# Fitting an antibody Fv to a PadR-family transcriptional regulator

The site on this bacterial PadR-family transcriptional regulator posed a problem of mixed chemistry. Tryptophan, proline, phenylalanine and aliphatic side chains lay among glutamates and arginines, spread over helices, strands and loops. A binder had to cover the nonpolar surfaces without burying charged groups or backbone atoms that lacked a partner.

Target sequence: MPPKRDRLHGTLDALILKTLTWGPRHGYAISRWLRETSGDAIVVEEGSLYPALYRLEREGWIAAEWGITELERRARFYVLTPAGRRQLADEVEGFQRFVAAVSPILLAN

Starting Fv: VH: QVQLVQSGAEVKKPGASVKVSCKAFGYTFTLYLTHWVRQAPGQGLEWVGWILPKSGYTNYAQKFQGRVTMTRDTSISTAYMELSRLRSDDTAVYYCARSIYGSGKFNIWGQGTMVTVSS VL: DIQMTQSPSSVSASVGDRVTIACRASESIFSRLNWYQQRPGKAPQLLIYAASKLHSGVPSRFSGSGSGTDFTLTINSLQPEDFATYYCQQAWDLPYTFGGGTKLEIK

Predicted structure:
């Protein structure tokens, strides 16, 4: 069975939701956090990031609020909603099952 | 001129609840996070949680989950923290503090509200 | 939870001295480390954020350094108003956590 495009998008979506468990962040801060935490292994371009944020907001898993940045400017900050926290838990569980199913196959001798 | 002004000291018995208020002056209340941090006498600082004033979304430290409720009234730029089922080890000064979104730094603090829990 | 360890717990120094306070995190917090000063009976006040950046209005005799797990606050040429308790705080993961504090006393 070929890898699904949903799996790639689902992984990014879950990573975004996870990032927001630590507090509200604007989009650049989300991408920076992922890059730093992964040791530069996860680099998310604006062309992937903002469509994902739009989807997550449409689903009600994140919300956006205006806030003030360090530079005293208004910016749109994303926050994890209660529904988003539940969705993150489901995504993590699904990822764990996927890895458990795939690992014996890929690592077979 | 930017300041946070808290309600006065409270003395409570074990099992009771306390509600502390925190009124914001000199800034747009809905554009910043409001946090609560406590300090037991002679001890260090402990983060309790935050509230987003516009939406009312909250995040609580796990040890307070189920006992703490944070609310706000945006019409009077005031945040509230209520702690229920009080124990003697809840005796502390409770501070509200402001941060910009996402920074986790507390640049403006209220004066603190002493809550004493004794029988 | 990320545990923050400060050392020393207290230090005695004279006006004009240089003092260094250490803070260690139980896991990497990158540069998400803040420093606060607390005078007796007062709320804490922010000194340093992002490990090394001075908060507005803080004198340049205060400096911060470090990344990962090991951080320092340095006060060059102590002034009478600097005798207080200092706390580090990580801003990487919830719950936010603070060091146990370092009391700076006049010798």

All structures and binding outcomes here were computed, not measured. Numbering runs sequentially along each chain and follows no antibody convention. Binder residues are marked VH or VL.

In the starting model, VH CDR-H1 lay against target W66, I68 and R74, while CDR-H2 reached target P24, E65, V79 and P82. CDR-H3 spanned target P24 and the nearby strands. VL met the helical residues W22, W33 and E36 of the target. This design was the initial running best.

## 1. VH N59Q

The CDR-H2 replacement VH N59Q left predicted affinity about where it was. The asparagine had only grazed target T21 and R85. Glutamine, one methylene longer, formed hydrogen bonds to the T21 backbone and to R85, but the backbone hydrogen bond between VH G102 and target P24 disappeared. The gains and the loss may have offset each other, and the starting design remained the running best.

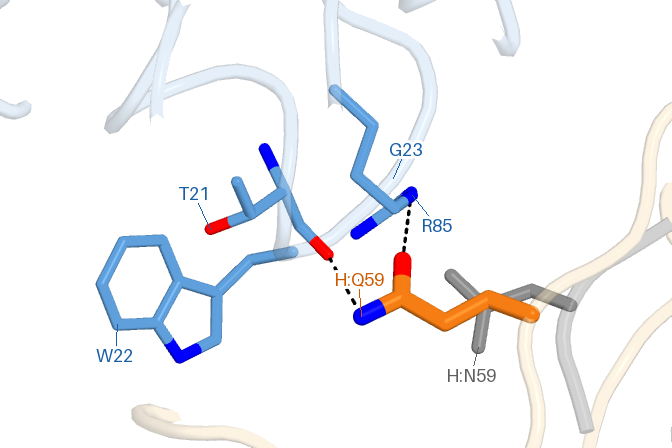
VH N59Q near target T21, W22, G23 and R85, with the old side chain gray, the new one orange and target residues blue. Here and below, any dashes link polar atoms that lie close in one sampled model; the text counts only contacts that most of the models share.

## 2. VH Y101N

VH Y101N, in CDR-H3, was inferior by the score and was not kept. The tyrosine had rested against target P24, G67 and F77 while hydrogen bonding to E65. Asparagine could not be placed reliably, so its contacts were unknown. A short amide probably could not both cover that surface and reach the carboxylate.

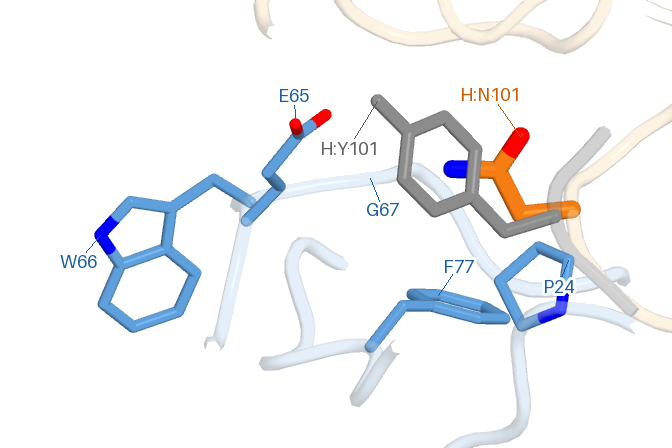
VH Y101N with target P24, E65, G67 and F77.

## 3. VH G102D

Predicted affinity rose with VH G102D, which became the running best. The CDR-H3 glycine had shared a backbone hydrogen bond with target P24. Aspartate instead lay against target F77, with its negative charge close to that of target E70. The added side-chain contact may have outweighed the repulsion, and replacing a glycine can also make a loop less flexible. The contacts alone did not settle the cause.

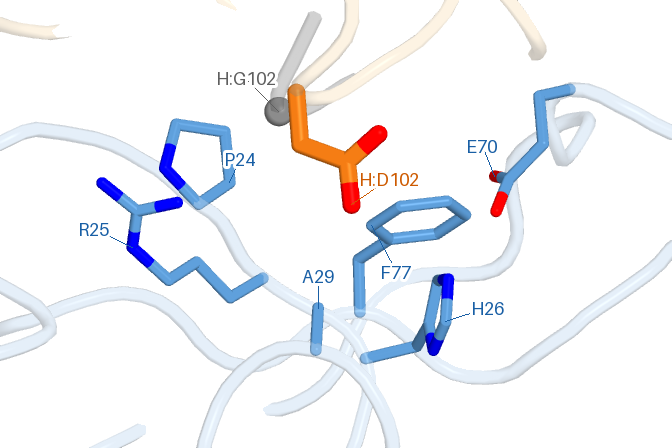
VH G102D among target P24, R25, E70 and F77.

## 4. VL L94V

The calculation was indifferent to VL L94V in CDR-L3, and leucine stayed. Both side chains leaned on target W22. The smaller valine apparently offered enough nonpolar surface to serve about as well.

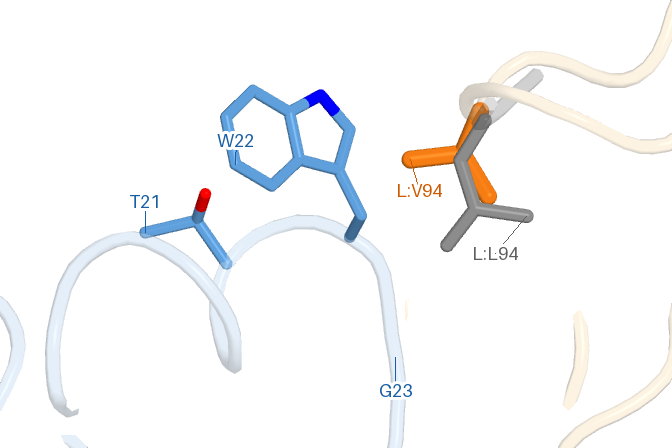
VL L94V beside target T21, W22 and G23.

## 5. VL F30Y

VL F30Y, in CDR-L1, scored about level with the running best and was set aside. Phenylalanine had touched target E36, whereas tyrosine held no lasting contact with the target. Elsewhere, VH W50 gained a contact with target V79. Either that gain compensated or the E36 contact was worth little.

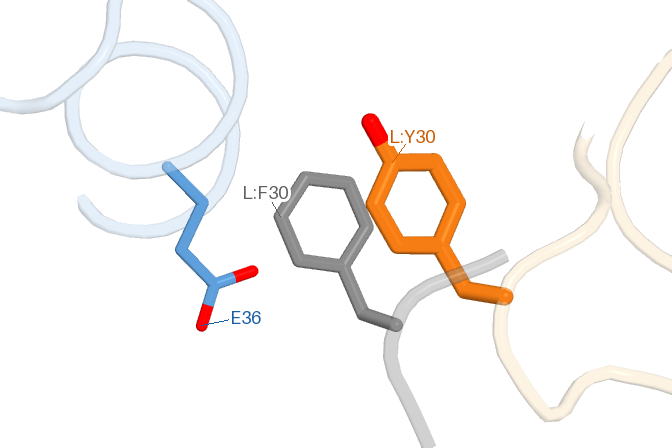
VL F30Y and target E36.

## 6. VH Y32V

VH Y32V was expected to hurt binding, so the tyrosine was retained. Its ring in CDR-H1 had lain against target I68, which valine scarcely reached. A new contact between VH W50 and target G23 and a hydrogen bond from VH N59 to the target T21 backbone did not make up the difference. Covering the nonpolar I68 seemed to require a larger side chain.

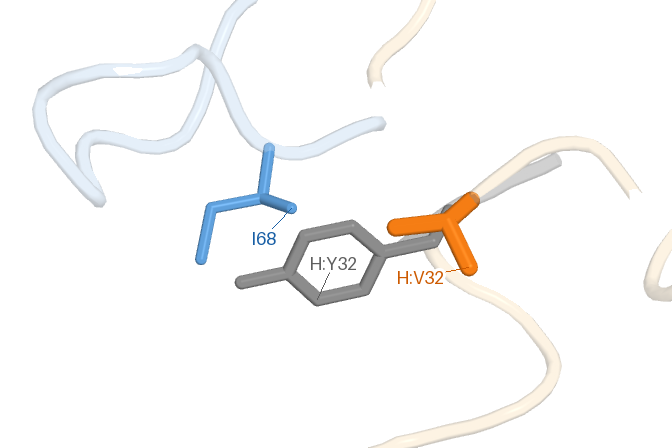
VH Y32V next to target I68.

## 7. VL F30H

With VL F30H, predicted affinity was essentially unchanged, and the running best stood. Like tyrosine, histidine gave up the contact with target E36 and found no stable substitute. This time no gain appeared elsewhere, which strengthened the inference that the contact contributed little.

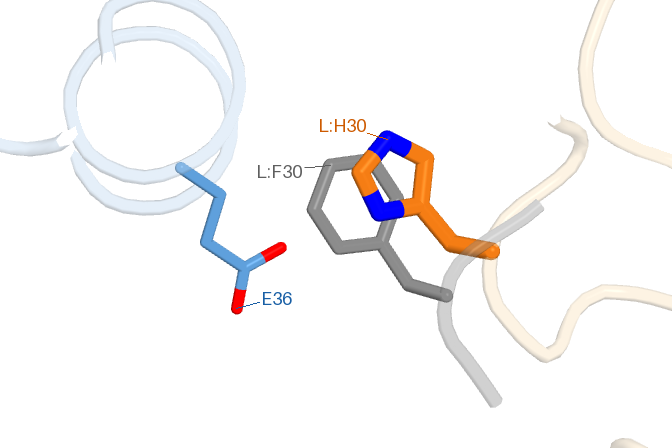
VL F30H shown with target E36.

## 8. VH D102S

The calculation disfavored VH D102S, and aspartate was kept. Serine removed the like-charge pairing with target E70, but it only brushed target P24, R25 and F77, whereas aspartate had sat against the F77 ring. VH S55 also lost its backbone hydrogen bond to target E65. Relieving an apparent repulsion seemed to be worth less than the contacts given up.

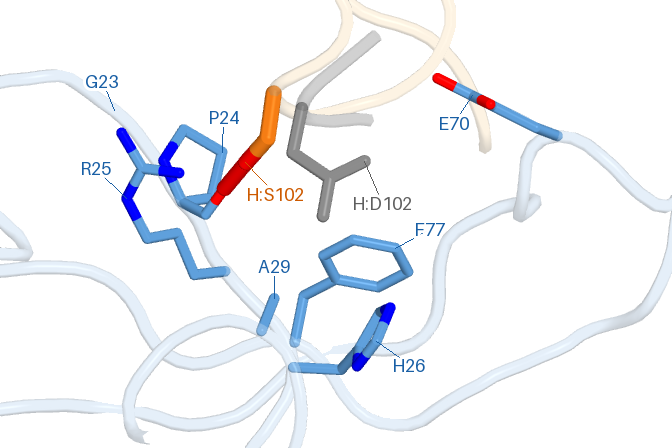
VH D102S with target P24, R25, E70 and F77.

## 9. VH D102I

Predicted affinity fell sharply with VH D102I, and the variant was dropped. The model gave no dependable placement for isoleucine to compare with that of aspartate beside target F77 and E70. A bulky, β-branched hydrocarbon may have suited neither the loop's shape nor its partly charged surroundings. Since aspartate also outscored glycine and serine, the position appeared to prefer a compact polar group with enough reach to meet F77.

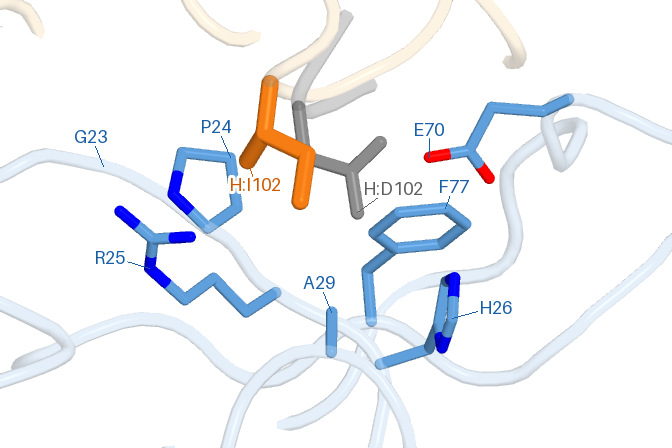
VH D102I amid target P24, R25, H26, E70 and F77.

## 10. VL D93M

VL D93M, in CDR-L3, was superior by the score and joined VH G102D in the running best. Aspartate had both touched target W22 and hydrogen bonded to it. Methionine kept the contact without the bond. Its flexible thioether side chain generally fits well against aromatic rings and costs less to remove from water than a carboxylate, which plausibly repaid the lost hydrogen bond.

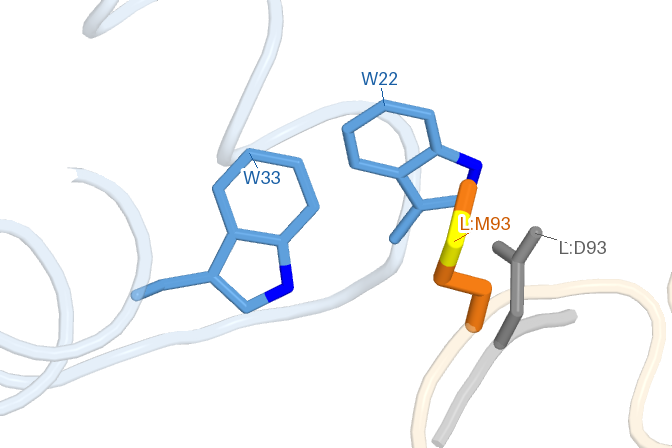
VL D93M beside target W22 and W33.

## 11. VH T58D

VH T58D was expected neither to help nor to hurt, and it was not adopted. The CDR-H2 threonine had made only glancing contact with target R85, and aspartate made no persistent contact at all. Placing an acid in the neighborhood of an arginine was not enough to produce a salt bridge.

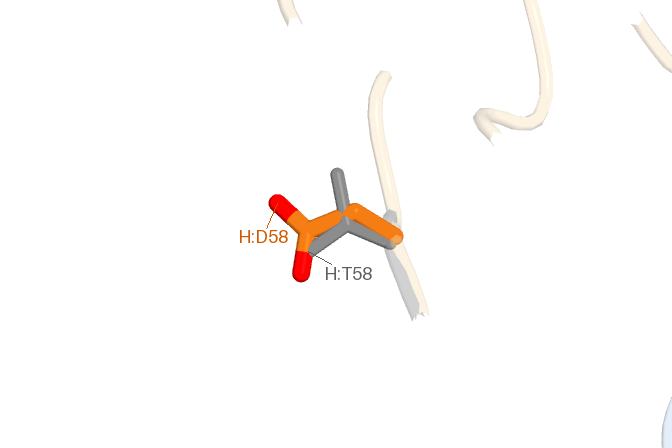
VH T58D, with no target residue near enough to be drawn.

## 12. VL L94Y

VL L94Y roughly tied with the running best by the score, so leucine again stayed. Leucine had contacted target W22, while tyrosine spread across T21, W22 and G23 and hydrogen bonded to the W22 backbone. Meanwhile, VH L33 lost its contact with target P24, possibly cancelling the benefit. Taken with the valine variant, this suggested a position tolerant of different sizes.

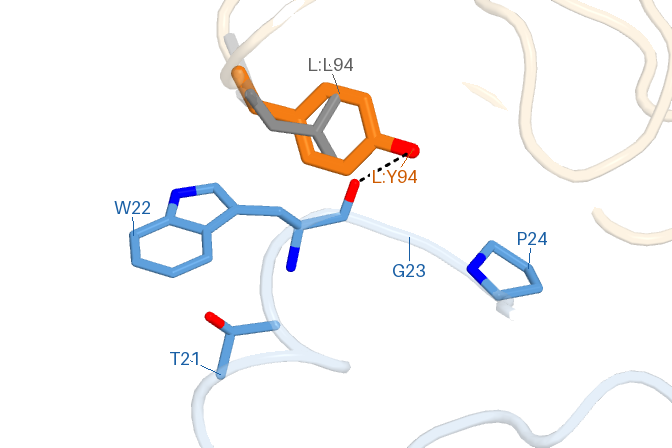
VL L94Y with target T21, W22, G23 and P24.

## 13. VL F30N

The replacement VL F30N made no clear difference to predicted affinity and was not carried forward. Asparagine only skimmed target E36, where phenylalanine had made fuller contact, and VH L31 picked up a contact with target G67. An aromatic ring appeared unnecessary at VL position 30.

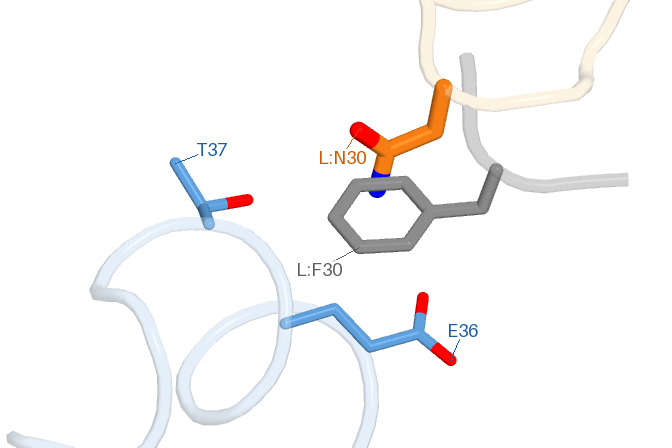
VL F30N near target E36 and T37.

## 14. VL R32E

The charge reversal VL R32E was neither favored nor disfavored by the calculation, and arginine remained. That CDR-L1 arginine had sat close to the similarly charged target R25. Glutamate ended the pairing but formed no stable contact of its own. The original repulsion may have been weak, perhaps because water screened it.

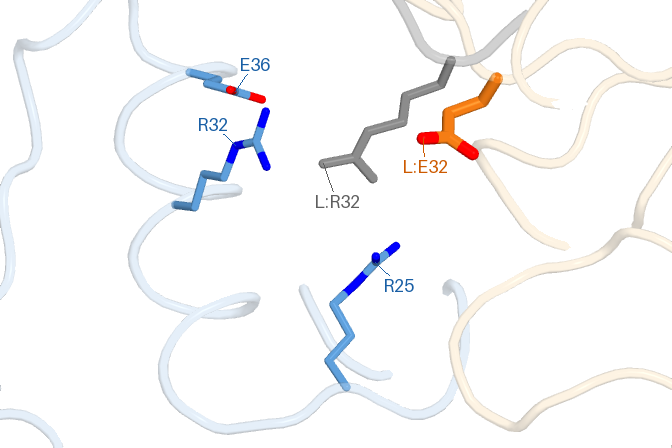
VL R32E with the target's R25, R32 and E36.

## 15. VH I100T

VH I100T was expected to help binding and was added to the running best. Threonine touched target I68, T69 and E70, as isoleucine had by this stage, so the differences lay with its neighbors. VH Y101 gained a backbone-to-backbone hydrogen bond with target I68. VH D102 gained a contact with target T69 and a hydrogen bond to the E70 backbone. The salt bridge from VH K105 to target E70 was lost, as was the close approach of VL R32 to target R25.

Threonine keeps the β-branch of isoleucine but is smaller and more polar. It may have let CDR-H3 settle more closely along the target strand.

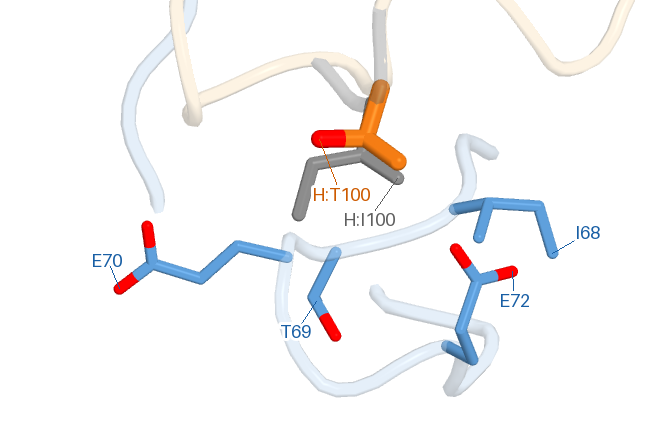
VH I100T alongside target I68, T69, E70 and E72.

## 16. VL F30I

Predicted affinity held about steady with VL F30I, and phenylalanine was left in place. Isoleucine did not maintain the contact with target E36 or establish another. Aromatic, polar and aliphatic replacements had all behaved alike here, as would be expected at a peripheral position.

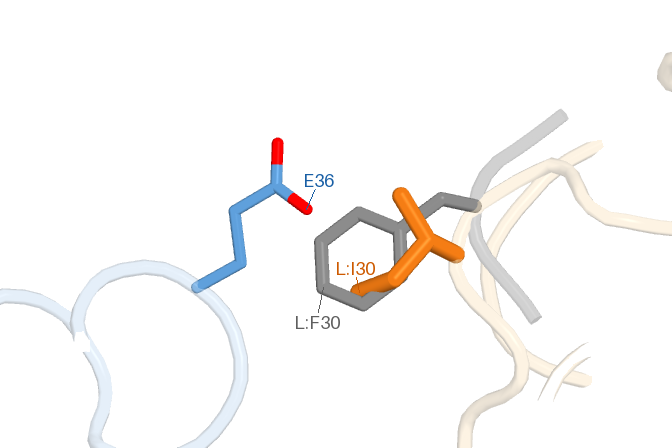
VL F30I in the vicinity of target E36.

## 17. VH Y101H

VH Y101H was disfavored by the calculation and was not kept. Histidine preserved the contacts with target P24, E65, G67 and F77, including a hydrogen bond to E65, but lost the backbone hydrogen bond with I68. Contacts from VH T100 to target E70 and from VH D102 to target T69 also disappeared, along with the hydrogen bond from VH N59 to the target T21 backbone.

Target E65 gained a contact with VH L52 and a hydrogen bond from the VH S55 backbone, but these did not compensate. The shorter ring may have reached E65 only by drawing the loop away from its other partners.

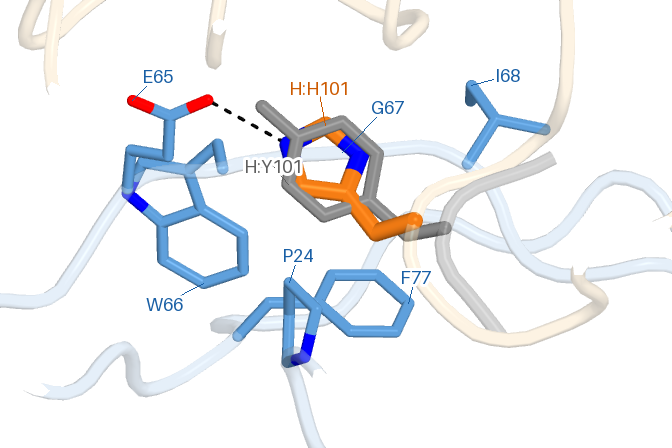
VH Y101H among target P24, E65, G67, I68 and F77.

## What the target asked of a binder

The best design overall carried VH I100T/G102D and VL D93M. It was far superior to the start by the score, and its interface was modelled with moderate confidence.

Final Fv: VH: QVQLVQSGAEVKKPGASVKVSCKAFGYTFTLYLTHWVRQAPGQGLEWVGWILPKSGYTNYAQKFQGRVTMTRDTSISTAYMELSRLRSDDTAVYYCARSTYDSGKFNIWGQGTMVTVSS VL: DIQMTQSPSSVSASVGDRVTIACRASESIFSRLNWYQQRPGKAPQLLIYAASKLHSGVPSRFSGSGSGTDFTLTINSLQPEDFATYYCQQAWMLPYTFGGGTKLEIK

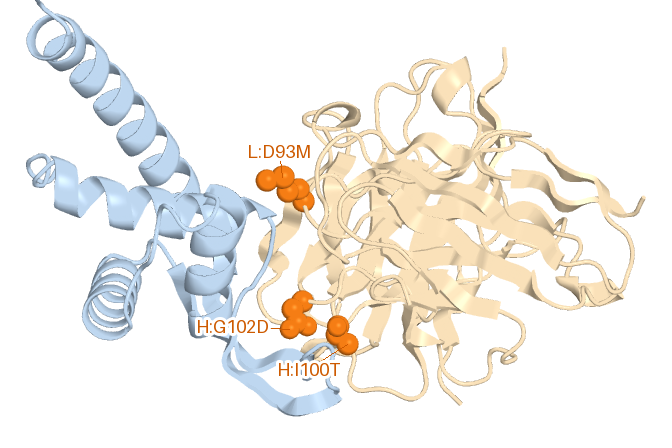
The final complex, with the target pale blue, the binder pale orange and the side chains that differ from the start as orange spheres.

The predictions favored an interface centered on CDR-H3. At VH 101 they preferred tyrosine, which covered target P24, G67 and F77 and hydrogen bonded to E65 and the I68 backbone. On either side they preferred compact polar residues: threonine at VH 100, along target I68 to E70, and aspartate at VH 102, touching target F77 and bonding to the E70 backbone despite the like charge.

Around that center, the calculation favored covering nonpolar target side chains, with a large ring at VH 32 against I68 and methionine at VL 93 against W22 and, in the final model, W33. VL 94 accepted valine, leucine or tyrosine. The replacements tried at VL 30, VL 32, VH 58 and VH 59 offered no clear predicted gain.

The predictions argued against shrinking either tyrosine, VH Y32 or Y101, and against serine or especially isoleucine at VH 102. An extra hydrogen bond or the removal of a like-charge pair did not by itself ensure higher predicted affinity, so each replacement was best judged together with what happened to its neighbors.